An isoleucine on a helix of NHP2-like protein 1 sat at the centre of this nanobody's binding site, with a histidine one turn away. Every structure and outcome described here came from a model's prediction rather than from an experiment.

Target sequence: LLLTNRNSADSVVNPKAYPLADATLSKTILDLVQQAANYKQLRKGANEATKTLNRGISEFIVMAADAEPLEIILHLPLLCEDKNVPYVFVRSKQALGRACGVSRPVIATSVTIKEGSQLKPQIQSVQMAIERLLV

Starting nanobody: QVQLVESGGGMVQPGGSLRLSCAASGFTEDDPYMSWVRRAPGKGPEWVSVILVDKDKTSYADSVEGRFTISRDNAKNTLYLQMNSLKPEDTALYYCARVRYIDESGAYIYWGQGTQVTVSS

Predicted starting complex, target first:
């Protein structure tokens, strides 16, 4: 295992934040989250993400690996597995918040299903990329 | 008005078993999951196990996988932790926990006073 998080106690990525998107995939995901917000296909927050999963209207879930404590969102991977919805972590709740178009951190978000969405090809591409990480 | 009451702790020899209970009251029915958390002497909290309330789907910390079993009784609003093959390292104050989200970035964590588990020969 090459990923020895650096030595600052407050900079270590929690290994439970699995799967963690690399820098390239993270940029792709965050750009899509921003577009999803513009197309009204985004719900922000762990509570809203949970609701979309229970309602069966989520395309995929993005979580922040630096949520404090991370355990407040770790039910989401379990729920995603139950609902067969792709999920992925990005490193920074600040970056996820910016992608959502808000000035505060966001610890989880859900890109939602919208019939006829122009984002469908990009959503499918991201779903496939995430699924390859979960294997 | 929200209350979580843990019980079932005690002293046990290595290799022994205990069953912890958590009675929950004052909650509305929309809690998506419950969990067990422990705090060993001189350490921070460790999430031991999680159960999704509606689906019986569970997850465990690596340190307890295969030895502990989380379960629930929805009719009694009670959470259980069956602990087998106990080790001295399992000595800790055990809490059941619930999360209430405040906004997109934060939450409160509710837990009770805890129940002490001590594993020693």
């Amino acid at each position: 295992l090459l990923l020895t998080n650096r030595n600052s106690a407050d900079s270590v990525v929690n290994p439970k934040a699995y799967p963690l998107a690399d820098a390239t995939l993270s940029k792709t995901i965050l750009d899509l989250v921003q577009q999803a917000a513009n197309y009204k296909q985004l719900r922000k927050g762990a509570n809203e993400a949970t609701k979309t999963l229970n309602r069966g209207i989520s395309e995929f879930i993005v979580m922040a690996a630096d949520a404090e404590p991370l355990e407040i969102i770790l039910h989401l991977p379990l729920l995603c597995e139950d609902k067969n919805v792709p999920y992925v972590f990005v490193r920074s709740k600040q970056a996820l918040g910016r992608a959502c178009g808000v000035s505060r951190p966001v610890i989880a978000t859900s890109v939602t299903i919208k019939e006829g969405s122009q984002l469908k090809p990009q959503i499918q591409s991201v779903q496939m990329a995430i699924e390859r990480l979960l294997v | 008005q929200v209350q979580l009451v843990e019980s079932g702790g005690g002293m046990v020899q290595p290799g022994g078993s205990l069953r912890l209970s958590c009675a929950a009251s004052g909650f509305t029915e929309d809690d998506p999951y419950m969990s067990w958390v422990r705090r060993a002497p001189g350490k921070g909290p460790e999430w031991v196990s999680v159960i999704l309330v509606d689906k019986d789907k569970t997850s465990y910390a690596d340190s307890v996988e295969g030895r502990f079993t989380i379960s629930r009784d929805n009719a009694k609003n009670t959470l259980y932790l069956q602990m087998n093959s106990l080790k001295p390292e399992d000595t800790a104050l055990y809490y059941c926990a619930r999360v209430r989200y405040i906004d997109e970035s934060g939450a409160y964590i509710y837990w009770g006073q805890g129940t002490q588990v001590t594993v020693s020969s």

Numbering is sequential along each chain and follows no antibody scheme. At the start, the binder's Y33, V99, Y101, A107 and I109 surrounded that isoleucine, I72, and its P32, Y33 and Y101 met the histidine, H75. CDR2 faced target L78, L79 and D82, while CDR3 reached a target loop at P105 to I107.

The predicted outcome of K57→R was no real change in binding. The CDR2 lysine had only grazed target L78, E81 and D82, whereas arginine formed salt bridges with both acids. These may have barely repaid the cost of taking the charges out of water. The starting sequence remained the working design.

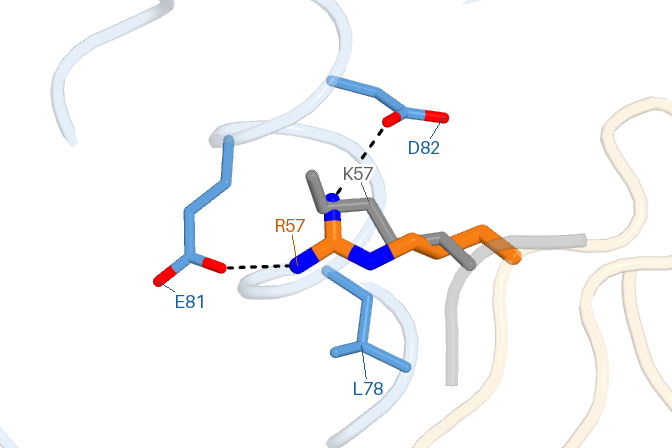
K57→R beside target L78, E81 and D82, with the old side chain gray, the new one orange and target residues blue. Only one of the repeated predictions is pictured each time, with dashes for its possible hydrogen bonds; only those that persist from model to model count as bonds in the text.

After T58→A, the computed affinity was higher. This CDR2 position made only glancing contact with target L78 before and after, so its contacts did not explain the gain. The mutation entered the working design.

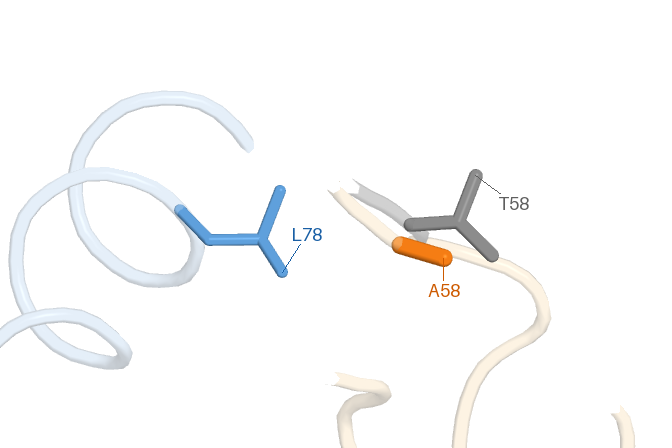
T58→A beside target L78.

The S59→P variant was predicted to bind worse. In CDR2, serine had hardly reached target L78, and proline rested against both L78 and L79. However, the pose shifted, taking binder L52 off those leucines and binder P32 off target T50, which probably outweighed the new packing. Serine stayed.

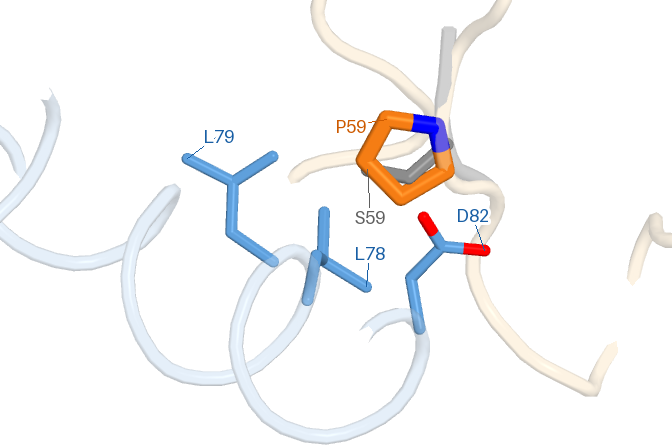
S59→P with target L78, L79 and D82, the old binder overlaid on the new pose.

What G106→F did was sharply reduce predicted binding. The CDR3 glycine had no stable contact with the target, yet with phenylalanine the binder could not be placed reliably. The loop may have needed glycine's backbone freedom or lacked room for a ring.

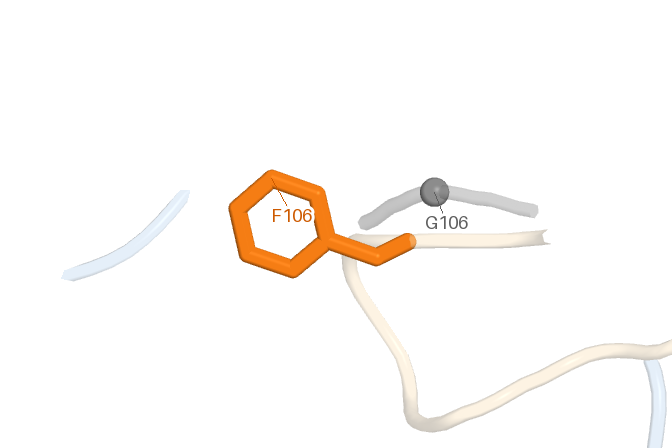
G106→F, with no target residue near enough to draw.

V99→G seemed to hurt modelled binding badly. The CDR3 valine had leaned on target I72, and without it no dependable pose emerged. Glycine presumably removed hydrophobic cover from I72 and loosened the base of the loop.

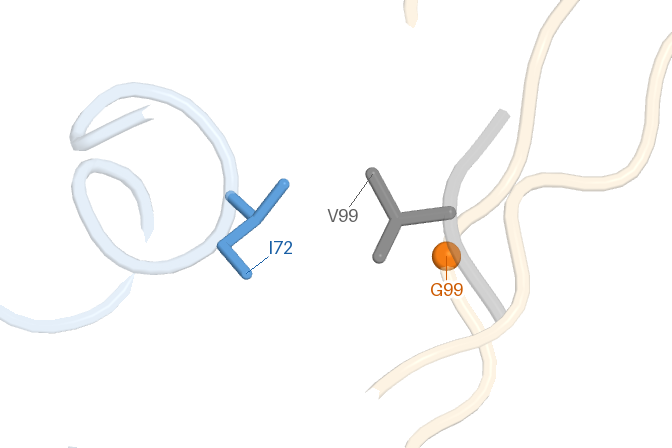
V99→G beside target I72.

The outcome of A107→Q was a large predicted loss of binding. In the working design this CDR3 alanine just brushed target I72, and glutamine left the binder's placement uncertain. A longer, polar side chain may not have fitted so near the hydrophobic centre.

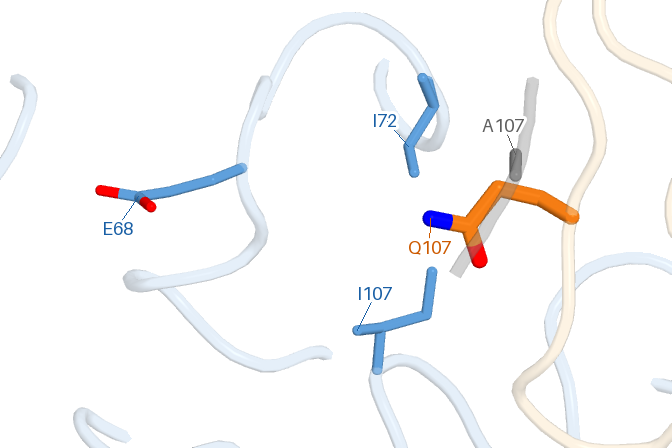
A107→Q among target E68, I72 and I107.

After Y101→W, the expected affinity was far lower. The CDR3 tyrosine had nestled among target A46, N47, I72 and H75 and hydrogen-bonded to the I72 backbone. Tryptophan yielded no trustworthy complex, perhaps because its larger ring could not reproduce that fit.

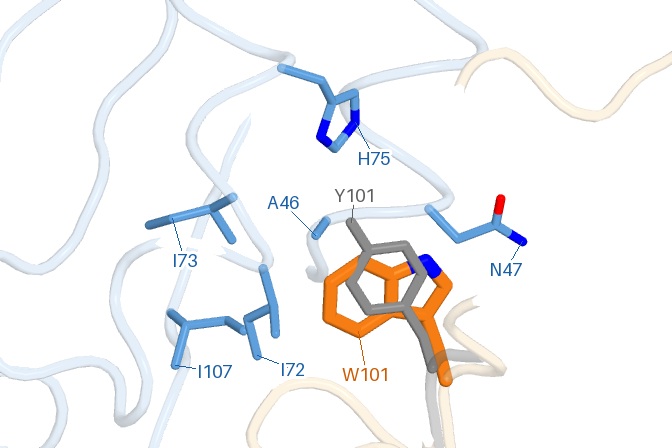
Y101→W among target A46, N47, I72, I73, H75 and I107.

The L52→I variant bound worse in the model. The CDR2 leucine had spanned target L78 and L79, but isoleucine held only L79, and binder K55 also lost its packing against target D82. Since the two side chains are equally large and similarly hydrophobic, shape was the likely cause.

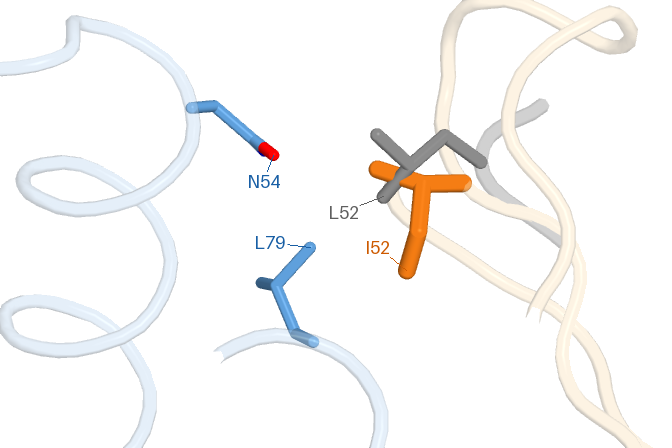
L52→I with target N54 and L79, the old binder overlaid on the new pose.

What Y101→L did was greatly reduce computed binding. The tyrosine's seat against target I72 and H75 gave way to an unresolved pose. Leucine has neither a flat ring nor a hydroxyl, which suggested that hydrophobicity alone was not enough.

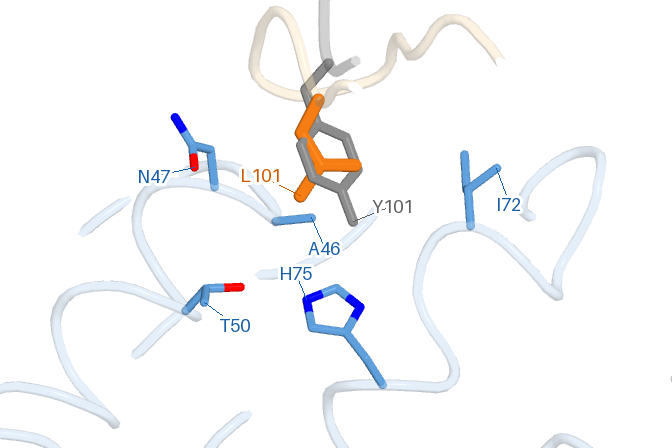
Y101→L among target A46, N47, T50, I72 and H75.

S59→F appeared to weaken predicted binding. Phenylalanine pressed on target L78, which serine had only skimmed, but binder K57 came off L78 and binder P32 off target T50. As with proline, new packing seemed to come at the expense of existing contacts, and the parting of binder K55 from the like-charged target K83 did not compensate.

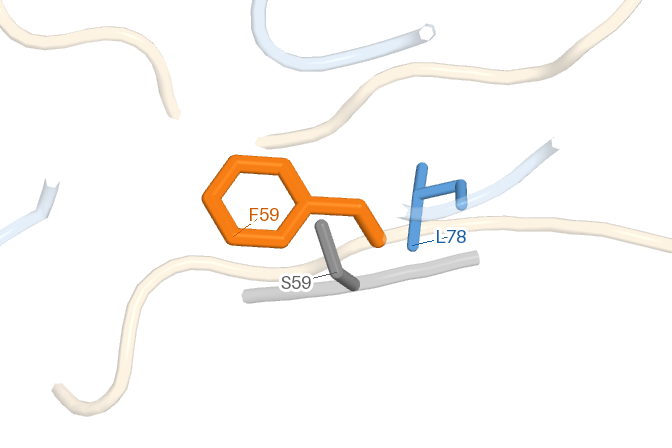
S59→F beside target L78.

The modelled outcome of Y101→T was a severe loss of binding. No reliable pose remained. Threonine kept a hydroxyl, but was probably too short to reach the backbone of target I72 or fill the space beside A46, N47 and H75. Tyrosine stayed in the working design.

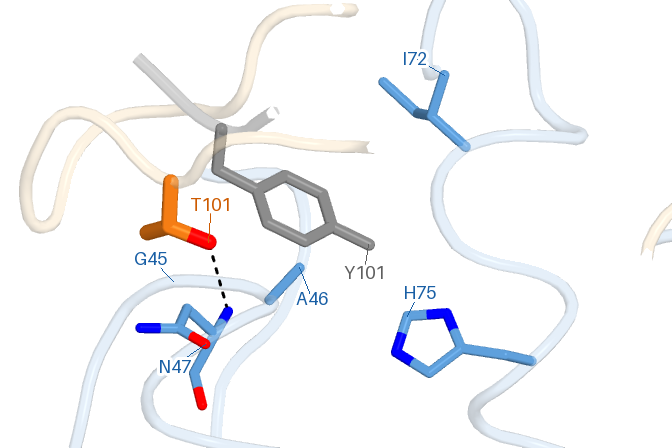
Y101→T among target G45, A46, N47, I72 and H75.

After A58→Y, the predicted affinity was much lower. Alanine had scarcely met target L78, and with tyrosine the model could not settle on a complex. Together with the earlier gain on replacing threonine, this suggested that the position suited a small side chain.

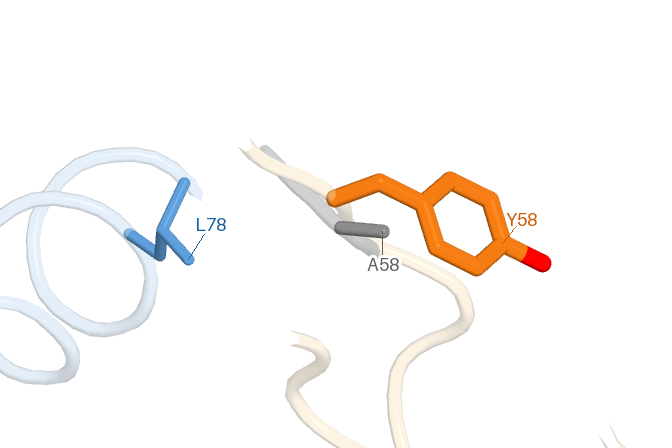
A58→Y beside target L78.

The E104→Y variant was predicted to bind far better. This CDR3 position kept its backbone-to-backbone hydrogen bond with target I107 and its packing against K44 and V106, while exchanging contact with G45 for V102. The ring plausibly covered the two valines and the lysine's hydrocarbon stem better than a charged glutamate could. The mutation joined T58→A in the working design.

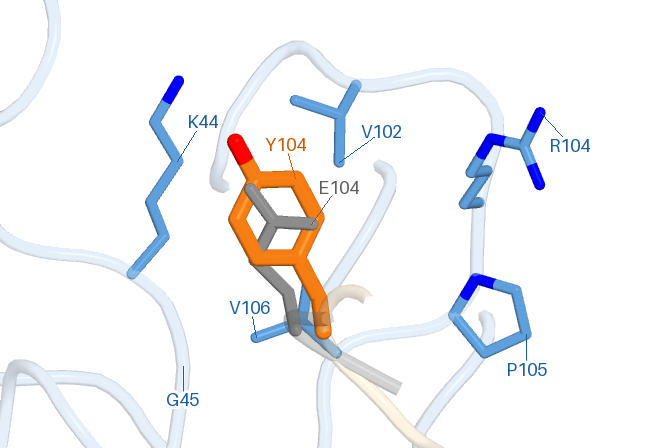
E104→Y among target K44, G45, V102, R104, P105 and V106.

What L52→M did was cut modelled binding steeply. The pose moved, and methionine lay against target T50 and N54 instead of L78 and L79. Binder Y33 switched its hydrogen bond from the target's I72 backbone to H75, while binder P32 and K55 lost target T50 and D82, respectively. New framework contacts, P45 with target E71 and W47 with target L74, apparently could not make up for this.

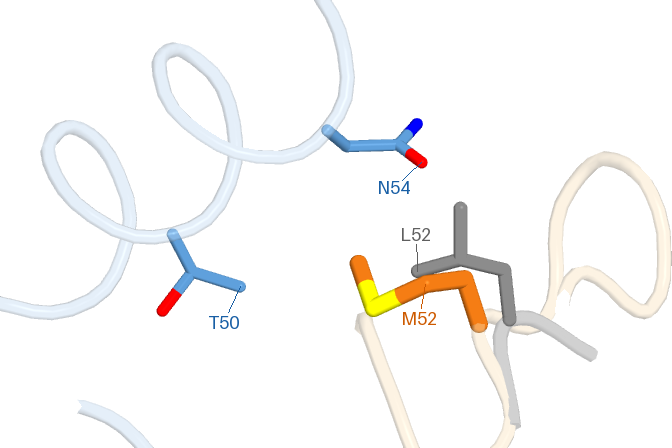
L52→M with target T50 and N54, the old binder overlaid on the new pose.

D103→P looked very damaging to predicted binding. The CDR3 aspartate had formed a salt bridge with target R104, which proline hardly touched. Binder Y101 gained a hydrogen bond to target H75, and binder Y104 gained packing against target R104, but the lost charge pair, or proline's constraint on the loop, probably mattered more.

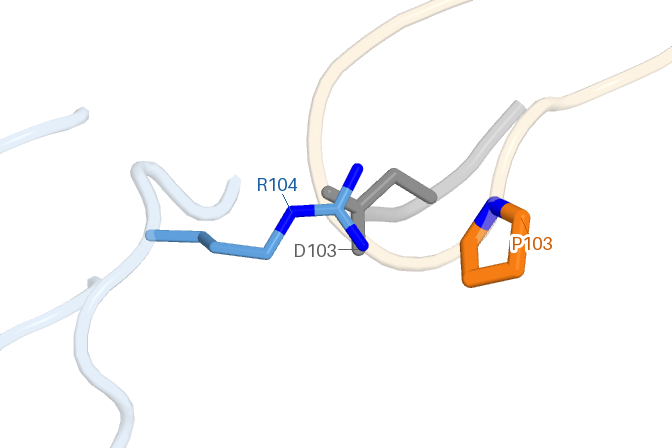
D103→P beside target R104.

The computed outcome of Y104→V was a loss of binding. Valine preserved the backbone bond to target I107 and the packing against K44 and V106, but touched G45 in place of V102. Although binder S105 gained a hydrogen bond to the backbone of target P105, the tyrosine's broader reach seemed to be worth more, and it was retained.

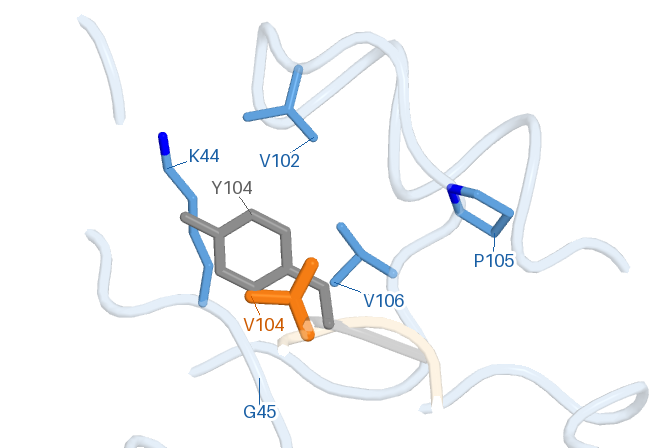
Y104→V among target K44, G45, V102, P105 and V106.

After K55→S, the predicted affinity was higher. The CDR2 lysine had rested on target D82 while holding its positive charge near target K83. Serine hydrogen-bonded to D82 and removed that like-charge pairing, and either change could have helped. The mutation was carried forward.

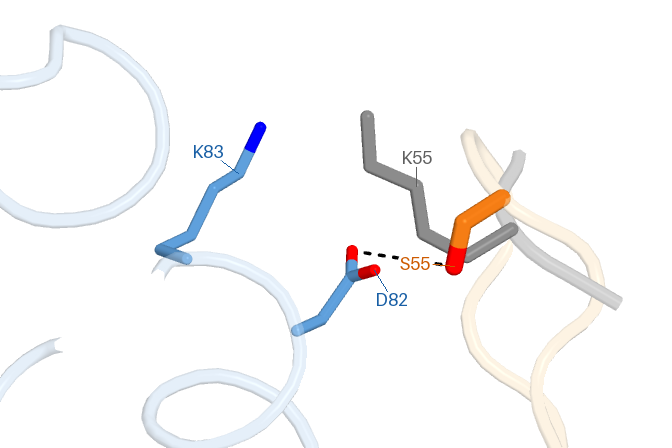
K55→S beside target D82 and K83.

The best design overall combined T58→A, E104→Y and K55→S. It had a confidently modelled interface and was predicted to bind far better than the starting nanobody.

Final nanobody: QVQLVESGGGMVQPGGSLRLSCAASGFTEDDPYMSWVRRAPGKGPEWVSVILVDSDKASYADSVEGRFTISRDNAKNTLYLQMNSLKPEDTALYYCARVRYIDYSGAYIYWGQGTQVTVSS

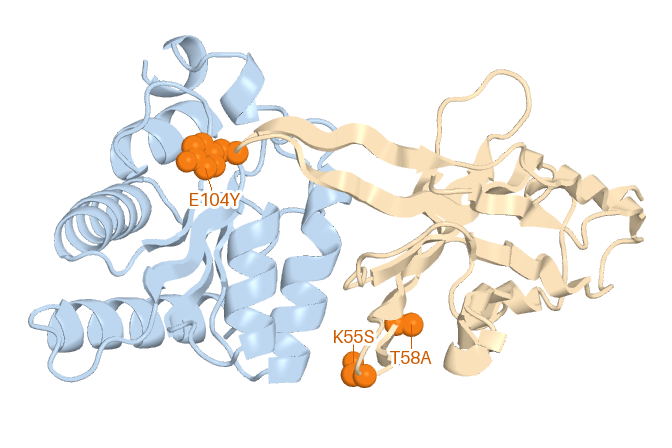
The whole final complex, with the target pale blue, the binder pale orange and the side chains changed by K55→S, T58→A and E104→Y as orange spheres.

At the centre of the site, the predictions favored a close hydrophobic and aromatic fit around target I72 and H75. Binder Y33 and Y101 combined ring packing with hydrogen bonds to the I72 backbone, while V99 and I109 lay against that isoleucine. Tryptophan, leucine and threonine were all poor substitutes at binder position 101, as was glycine at 99. Toward the target's loop, the predictions favored an aspartate at binder position 103 to pair with target R104, and a tyrosine at 104 to cover target K44, V102 and V106 while its backbone bonded to I107.

In CDR2, the model preferred leucine at 52 against target L78 and L79, a small, neutral hydrogen-bonding residue at 55 beside target D82 and K83, and small residues at 58 and 59. It disfavored reshaping the binder's L52, introducing proline at 59 or 103, and adding bulk at 58, 59, 106 or 107, even though those small residues had little or no contact with the target. Added contacts alone did not ensure better predicted binding, especially when existing ones were lost in exchange.